A serine in a loop of the target, a helix-turn-helix transcriptional regulator from Mycobacteriales, lies within reach of two binder helices at once. Around it are alanines and exposed acidic side chains, which the first and third helices of a 94-residue minibinder face.

Target sequence: MPVPEASLSPQQRKERKMRRDAVGAAIRRARESANMTQDELADASGLSRPSIARIELGTSGVQIDRLFELADAMSTTPSALLADAERELARHNRP

Starting design: PSRRERERRARAAREIYRAAARVFNRLLQRFAEEARRRGGGSEELLREAERALRREFLRFLAALIRARASRRWIRRFIRLYRFNLRLIRRALRS

Here is the predicted structure of the unmutated complex.
Amino acid sequence: MPVPEASLSPQQRKERKMRRDAVGAAIRRARESANMTQDELADASGLSRPSIARIELGTSGVQIDRLFELADAMSTTPSALLADAERELARHNRP
Amino acid sequence: PSRRERERRARAAREIYRAAARVFNRLLQRFAEEARRRGGGSEELLREAERALRREFLRFLAALIRARASRRWIRRFIRLYRFNLRLIRRALRS
């Protein structure tokens, strides 16, 4: 059962936002590497272009099933996308 | 063609494209795993992968043509094929 945003500590909200941002950036990088516009990714993945835009900006999370659809559309894997996101999070922890 | 027919053709093209993307990605991942299992890529494995990808490319291209997909969809599909070909070559040669 998902934890409502209002019940999260300030630190938990910050960490949640950081993870959304990292995953969104990884998806954007993968899309650009595949030479796709957001519209083309929408067509290829079944998501709407506004949803892709929100995911890439980190204003919305991505459901796991949708991550698989995005990965197939971009010729990659969910694990590769998450690994890229983890590298980004490690960079943000540097002083 | 009517608006309804153009929309029907676009939906069909989209579904064919999505199926092809899944098939190409499955092939890419299978051959990458096989290369890992063999201790690296080889010229033989690369030729096998290229033949498999070309076979699927032609199959899905024929489907797009039968569905009367627009030139825009055909161009997108050719780009997808070329991208996967580059990825296969990178995985199996370098």

All structures and binding outcomes here are predicted, and none is measured. Names such as S75, the serine just described, always denote target residues, while binder residues go by position. Each mutant is built from and compared with the working design, the best so far.

## Mutant 1

The changes are Y to H at position 17, which rests on A44, and N to S at position 25, which hydrogen-bonds to D72 and the T76 backbone. With both, the binder is predicted to bind far less avidly. No reliable pose emerges, leaving the cause open.

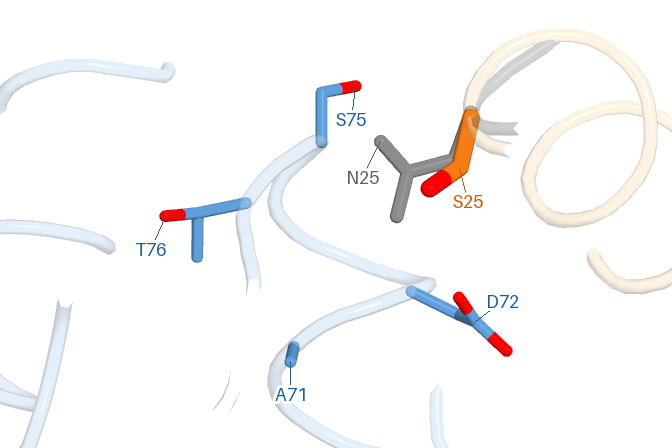
N to S at position 25 (old side chain gray, new orange), overlaid on the earlier pose near target D72, S75 and T76 (blue). Each close-up shows one of several predicted models, with close polar atoms joined by dashes; only those that persist from model to model count as bonds in the text.

## Mutant 2

N to S at position 25 now accompanies two third-helix changes: R to I at position 76, salt-bridged to E40 and D43, and F to H at position 83, against S33, A34 and S75. We expect roughly steady binding, and the starting design stays. The serine only grazes the target and isoleucine lies uncharged against E40, but histidine and arginine 14 gain backbone hydrogen bonds to S33 and D43, respectively. Gains and losses may cancel.

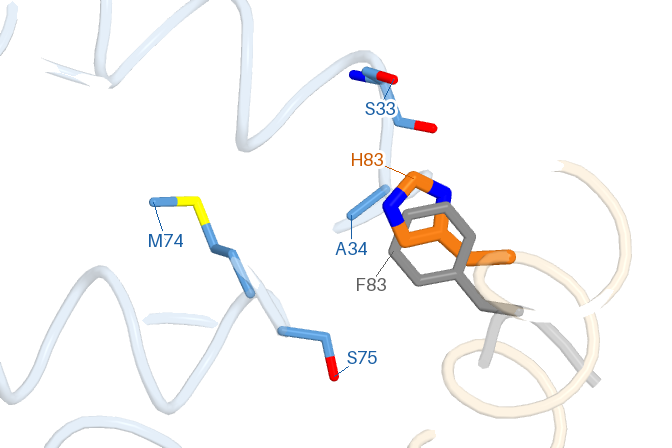
F to H at position 83, near S33, A34 and S75.

## Mutant 3

This mutant combines Y to H at position 17, on A44; A to L at position 21, grazing D72 and A73; and F to Q at position 83, on S33, A34 and S75. Its predicted interaction is much weaker. No pose is dependable, though leucine might crowd the close approach at position 21.

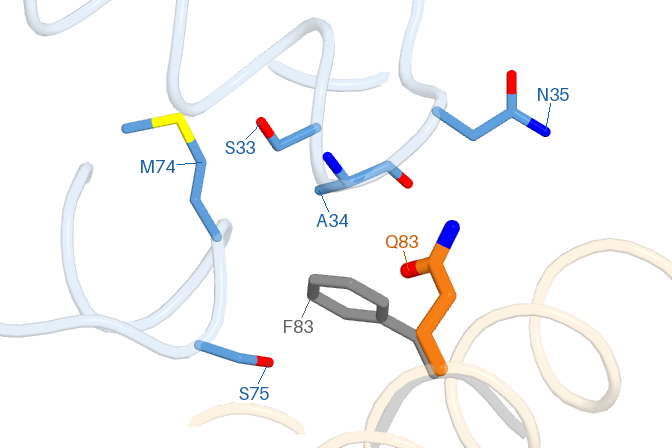
F to Q at position 83, overlaid on the earlier pose near S33, A34 and S75.

## Mutant 4

A to G at position 21, beside D72 and A73, joins N to S at position 25, which bonds to D72 and T76. This is computed to be much the weaker binder. It finds no settled pose, perhaps because trimming both side chains removes too much support in this background.

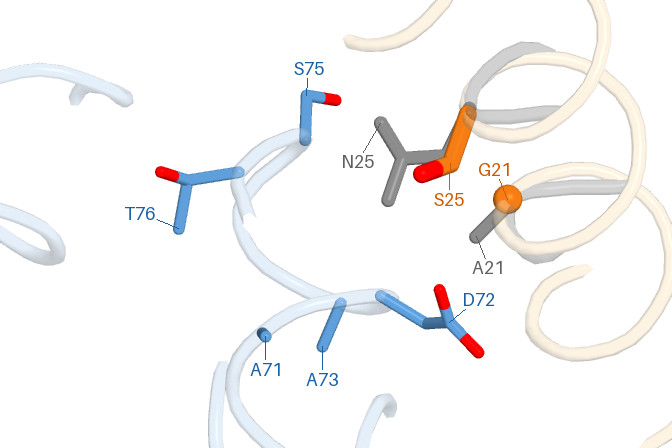
The changes at positions 21 and 25, overlaid on the earlier pose near D72 and S75.

## Mutant 5

R to H at position 14, against D43, comes with L to Y at position 80, skimming A73 and S75. The pair is predicted to be very detrimental to binding. Without a credible pose, lost charge and added bulk remain equally possible causes.

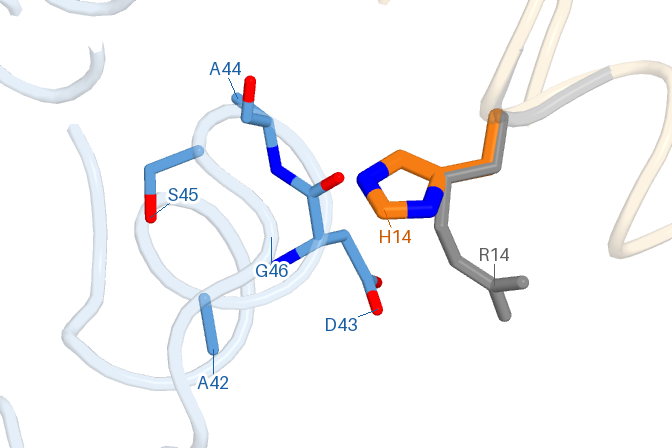
R to H at position 14, overlaid on the earlier pose near D43 and A44.

## Mutant 6

Three residues touching S75 change: N to L at position 25, F to L at position 83 and L to M at position 87. The binder is expected to bind far less avidly. Its placement is uncertain, but leucine cannot reproduce the asparagine's side-chain hydrogen bonds.

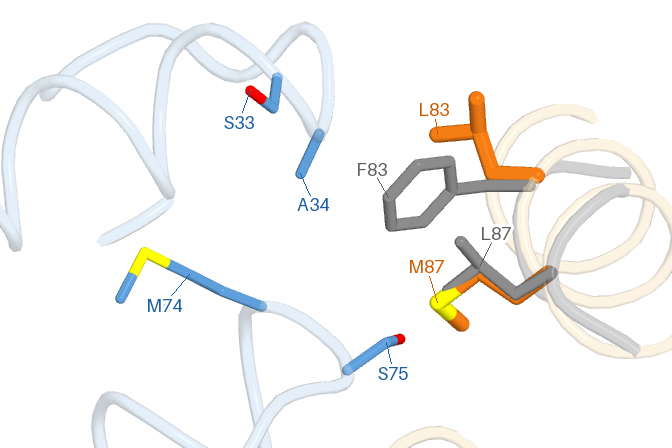
The changes at positions 83 and 87, overlaid on the earlier pose near A34 and S75.

## Mutant 7

A to L at position 21, beside D72 and A73, accompanies R to E at position 76 and R to K at position 79, both salt-bridged to E40. We expect far looser binding. No convincing pose forms, and the glutamate is plausibly repelled by E40 and D43.

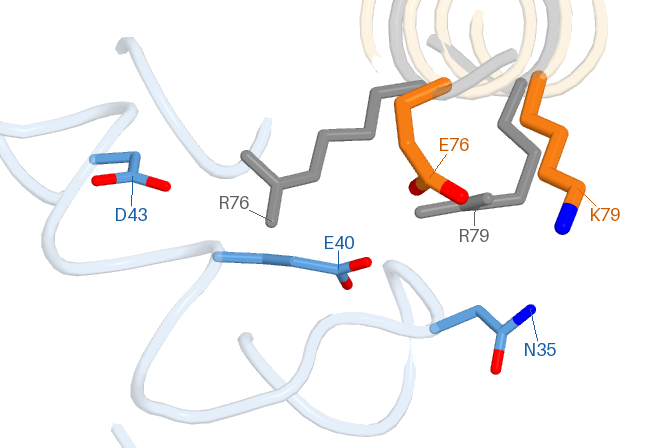
The changes at positions 76 and 79, overlaid on the earlier pose near E40 and D43.

## Mutant 8

N to S at position 25, bonded to D72 and T76, joins R to I at position 76 and R to K at position 79, both paired with E40. The predicted interaction is stronger, and this becomes the working design. Serine and isoleucine behave much as in mutant 2, while lysine keeps the E40 salt bridge and adds a hydrogen bond to the N35 backbone. That double role may help, although it is not isolated.

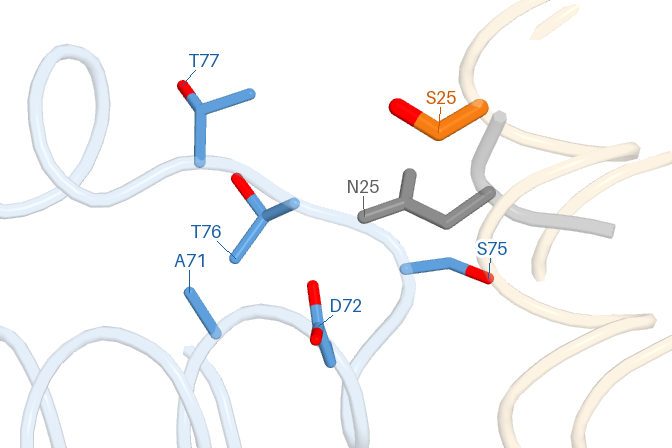
N to S at position 25, near D72, S75 and T77.

## Mutant 9

Y to I at position 17, now against A44 and A73 and bonded to the A73 backbone, comes with I to Y at position 76, on E40. This is modelled as much the weaker binder. No pose is trustworthy, but isoleucine has no polar group to preserve that bond.

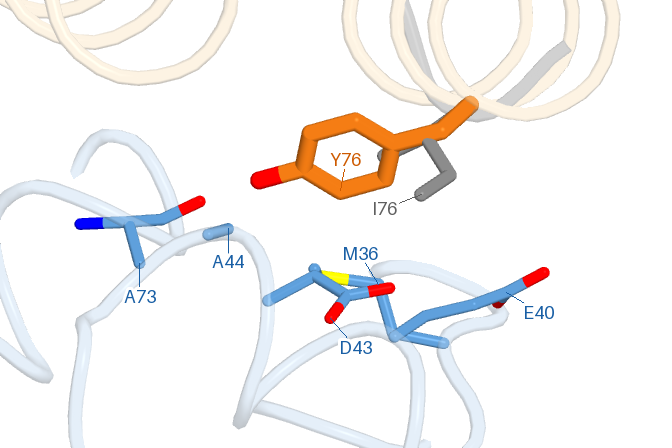
I to Y at position 76, overlaid on the earlier pose near E40 and D43.

## Mutant 10

The changes are Y to F at position 17, bonded to A73; A to M at position 21, against S75; R to K at position 22, salt-bridged to D72; and L to G at position 80, skimming A73 through S75. They are computed to be detrimental to binding. Methionine keeps the alanine's contacts, but the A73 bond, the salt bridge and the contact from position 80 disappear, and any of these losses could matter.

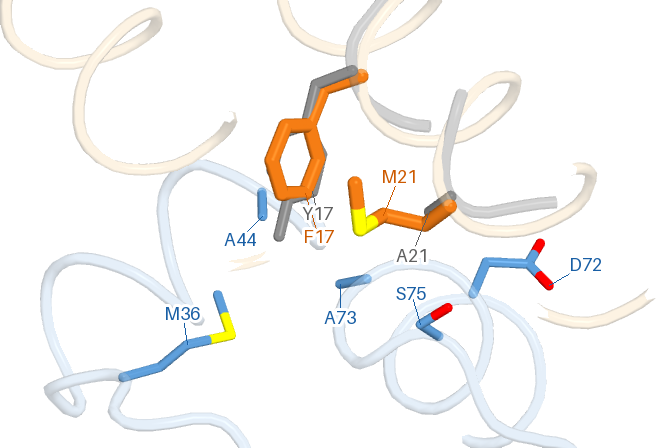
The changes at positions 17 and 21, near A44, A73 and S75.

## Mutant 11

F to H at position 83, on S33 and A34, joins three changes without lasting target contact: R to E at position 30, A to E at position 52 and L to Q at position 87. The binder is predicted to bind more avidly, and all four are carried forward. Histidine again bonds to the S33 backbone, and arginine 18 gains a salt bridge to D72. These bonds may explain the gain, though the other changes could act indirectly.

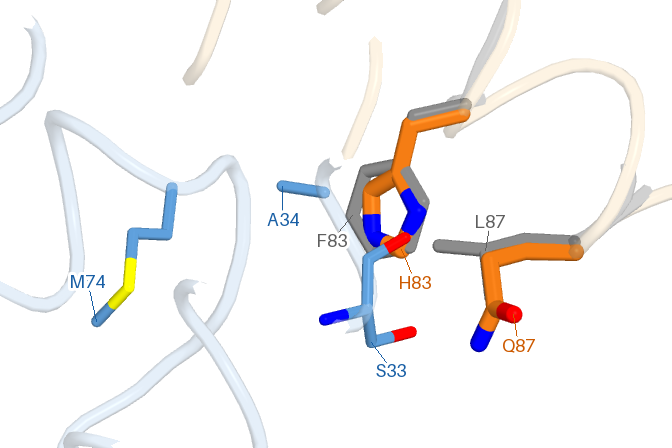
The changes at positions 83 and 87, near S33 and A34.

## Mutant 12

This mutant has R to L at position 14, bonded to the D43 backbone; W to L at position 73, covering D43 and A44; and H to L at position 83, bonded to S33. We expect looser binding. Both hydrogen bonds vanish and leucine 73 scarcely reaches the target, suggesting that hydrophobicity alone serves this surface poorly.

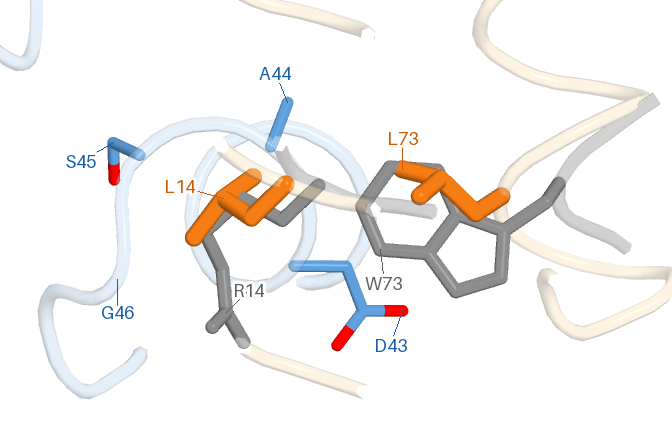
The changes at positions 14 and 73, near D43 and A44.

## Mutant 13

Four basic residues change: R to K at position 14 and R to H at position 72, both bonded to D43; R to S at position 22, paired with D72; and K to D at position 79, paired with E40. The predicted interaction is much weaker. No firm pose remains, plausibly because so much charge complementarity is lost.

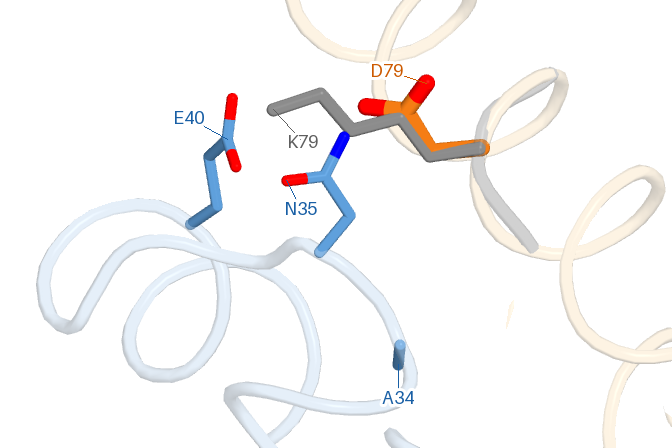
K to D at position 79, overlaid on the earlier pose near N35 and E40.

## Mutant 14

A to N at position 21, whose backbone bonds to S75, accompanies R to G at position 72, bonded to D39 and D43. This is computed to be much the weaker binder. Asparagine hydrogen-bonds to D72 and S75, but glycine loses contact, and arginines 18 and 22 no longer lie against D72. The new bonds apparently cannot compensate.

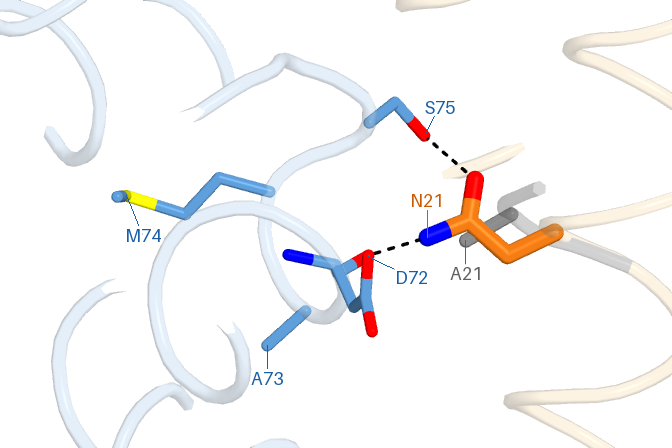
A to N at position 21, near D72 and S75.

## Mutant 15

Y to H at position 17, against A44 and bonded to A73, joins A to G at position 21, against S75. The pair is predicted to be beneficial for binding and enters the working design. Histidine preserves the tyrosine's contacts and glycine keeps the backbone bond to S75. Serine 25 gains a similar bond, while arginine 18 trades its D72 salt bridge for packing against A44 and S45. Smaller residues may let the helix settle closer. Both changes appeared in poor mutants earlier, so their value seems to depend on context.

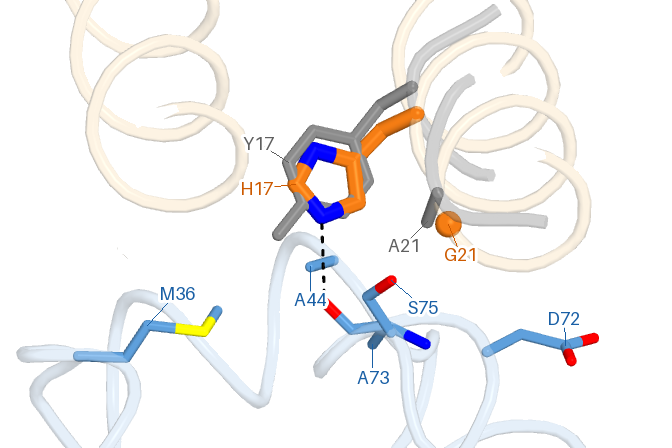
The changes at positions 17 and 21, near A44, A73 and S75.

## Mutant 16

The changes are R to M at position 18, bonded to the S45 backbone; R to Q at position 22, paired with D72; K to D at position 79, paired with E40; and R to K at position 86, bonded to S33. The binder is predicted to bind far less avidly. No reliable pose results, and lost positive charge is again a reasonable suspect.

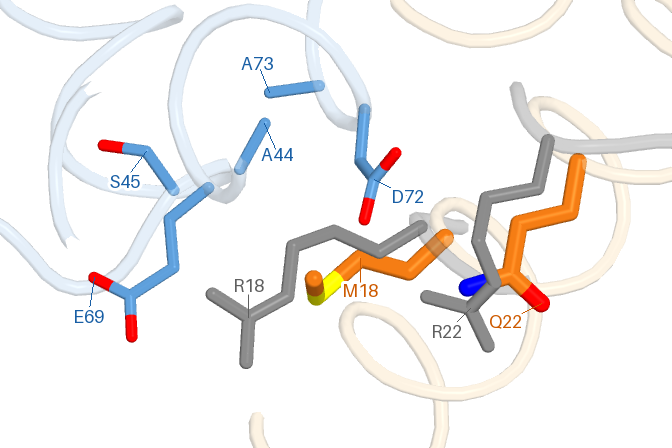
The changes at positions 18 and 22, near S45, E69 and D72.

## Mutant 17

R to N at position 22, salt-bridged to D72, comes with F to L at position 24, grazing S75, and L to T at position 80, against M74 and S75. We expect far looser binding. All three replacements make little or no contact, and arginine 18 leaves A44 and S45. Shorter side chains probably cannot span these gaps.

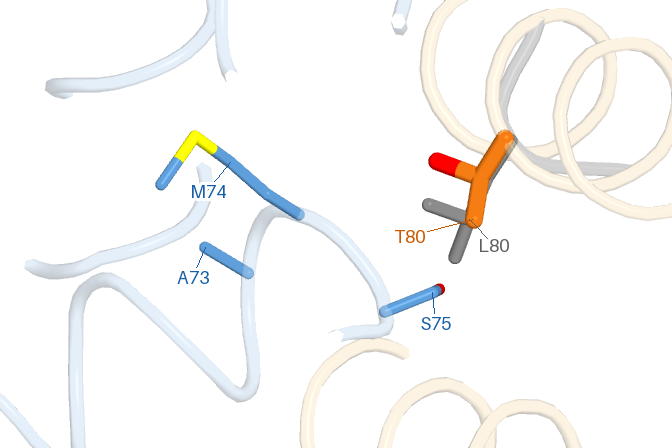
L to T at position 80, near A73, M74 and S75.

## Mutant 18

This mutant carries R to H at position 22, paired with D72; S to V at position 25, backbone-bonded to S75; W to Y at position 73, covering D43 and A44; and K to H at position 79, paired with E40. Its predicted interaction is much weaker. Tyrosine gains a bond to the D43 backbone, but the S75 bond and both salt bridges go. Histidine, short and mostly neutral, seems a poor partner for these acids.

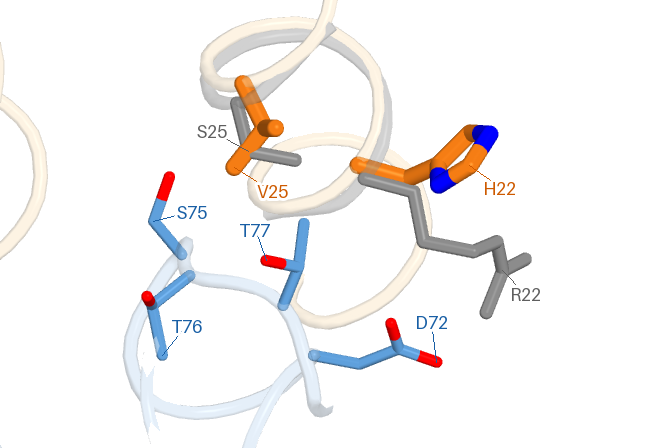
The changes at positions 22 and 25, near D72, S75 and T76.

## Mutant 19

R to A at position 18, spanning A44, S45 and D72, joins I to F at position 76, on E40, and N to R at position 84, hydrogen-bonded to S75. This is modelled as much the weaker binder. With no dependable pose, lost reach at position 18 and crowding elsewhere cannot be told apart.

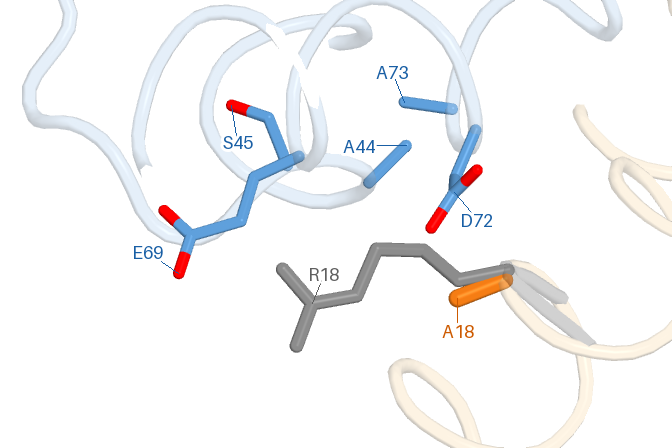
R to A at position 18, overlaid on the earlier pose near A44, S45 and D72.

## The final design and its site

Mutant 15, which retains the changes of mutants 8 and 11, is the best overall and is predicted to bind far better than the starting design.

Final sequence: PSRRERERRARAAREIHRAAGRVFSRLLQEFAEEARRRGGGSEELLREAERELRREFLRFLAALIRARASRRWIRIFIKLYRHNLRQIRRALRS

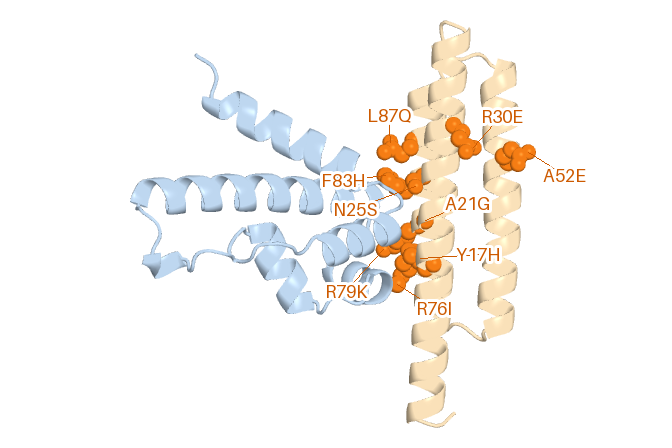
The final complex, with the target pale blue, the binder pale orange and side chains that differ from the start as orange spheres.

Because changes always come in groups, individual preferences remain inferences. The predictions favor long basic side chains facing the acids: arginine at position 22 for D72, arginine at 72 for D43 and lysine at 79 for E40. They also favor hydrogen bonds to the target backbone, from arginines 14, 18 and 86, histidines 17 and 83, and lysine 79. Around S75, the preferred arrangement is small residues at 21 and 25, with asparagine at 84. Tryptophan 73, isoleucine 76 and leucine 80 supply packing.

The predictions discourage acidic residues opposite E40, bulk at position 21, shortening the salt-bridging side chains, and replacing hydrogen-bonding residues with purely hydrophobic ones at positions 14, 17 and 83.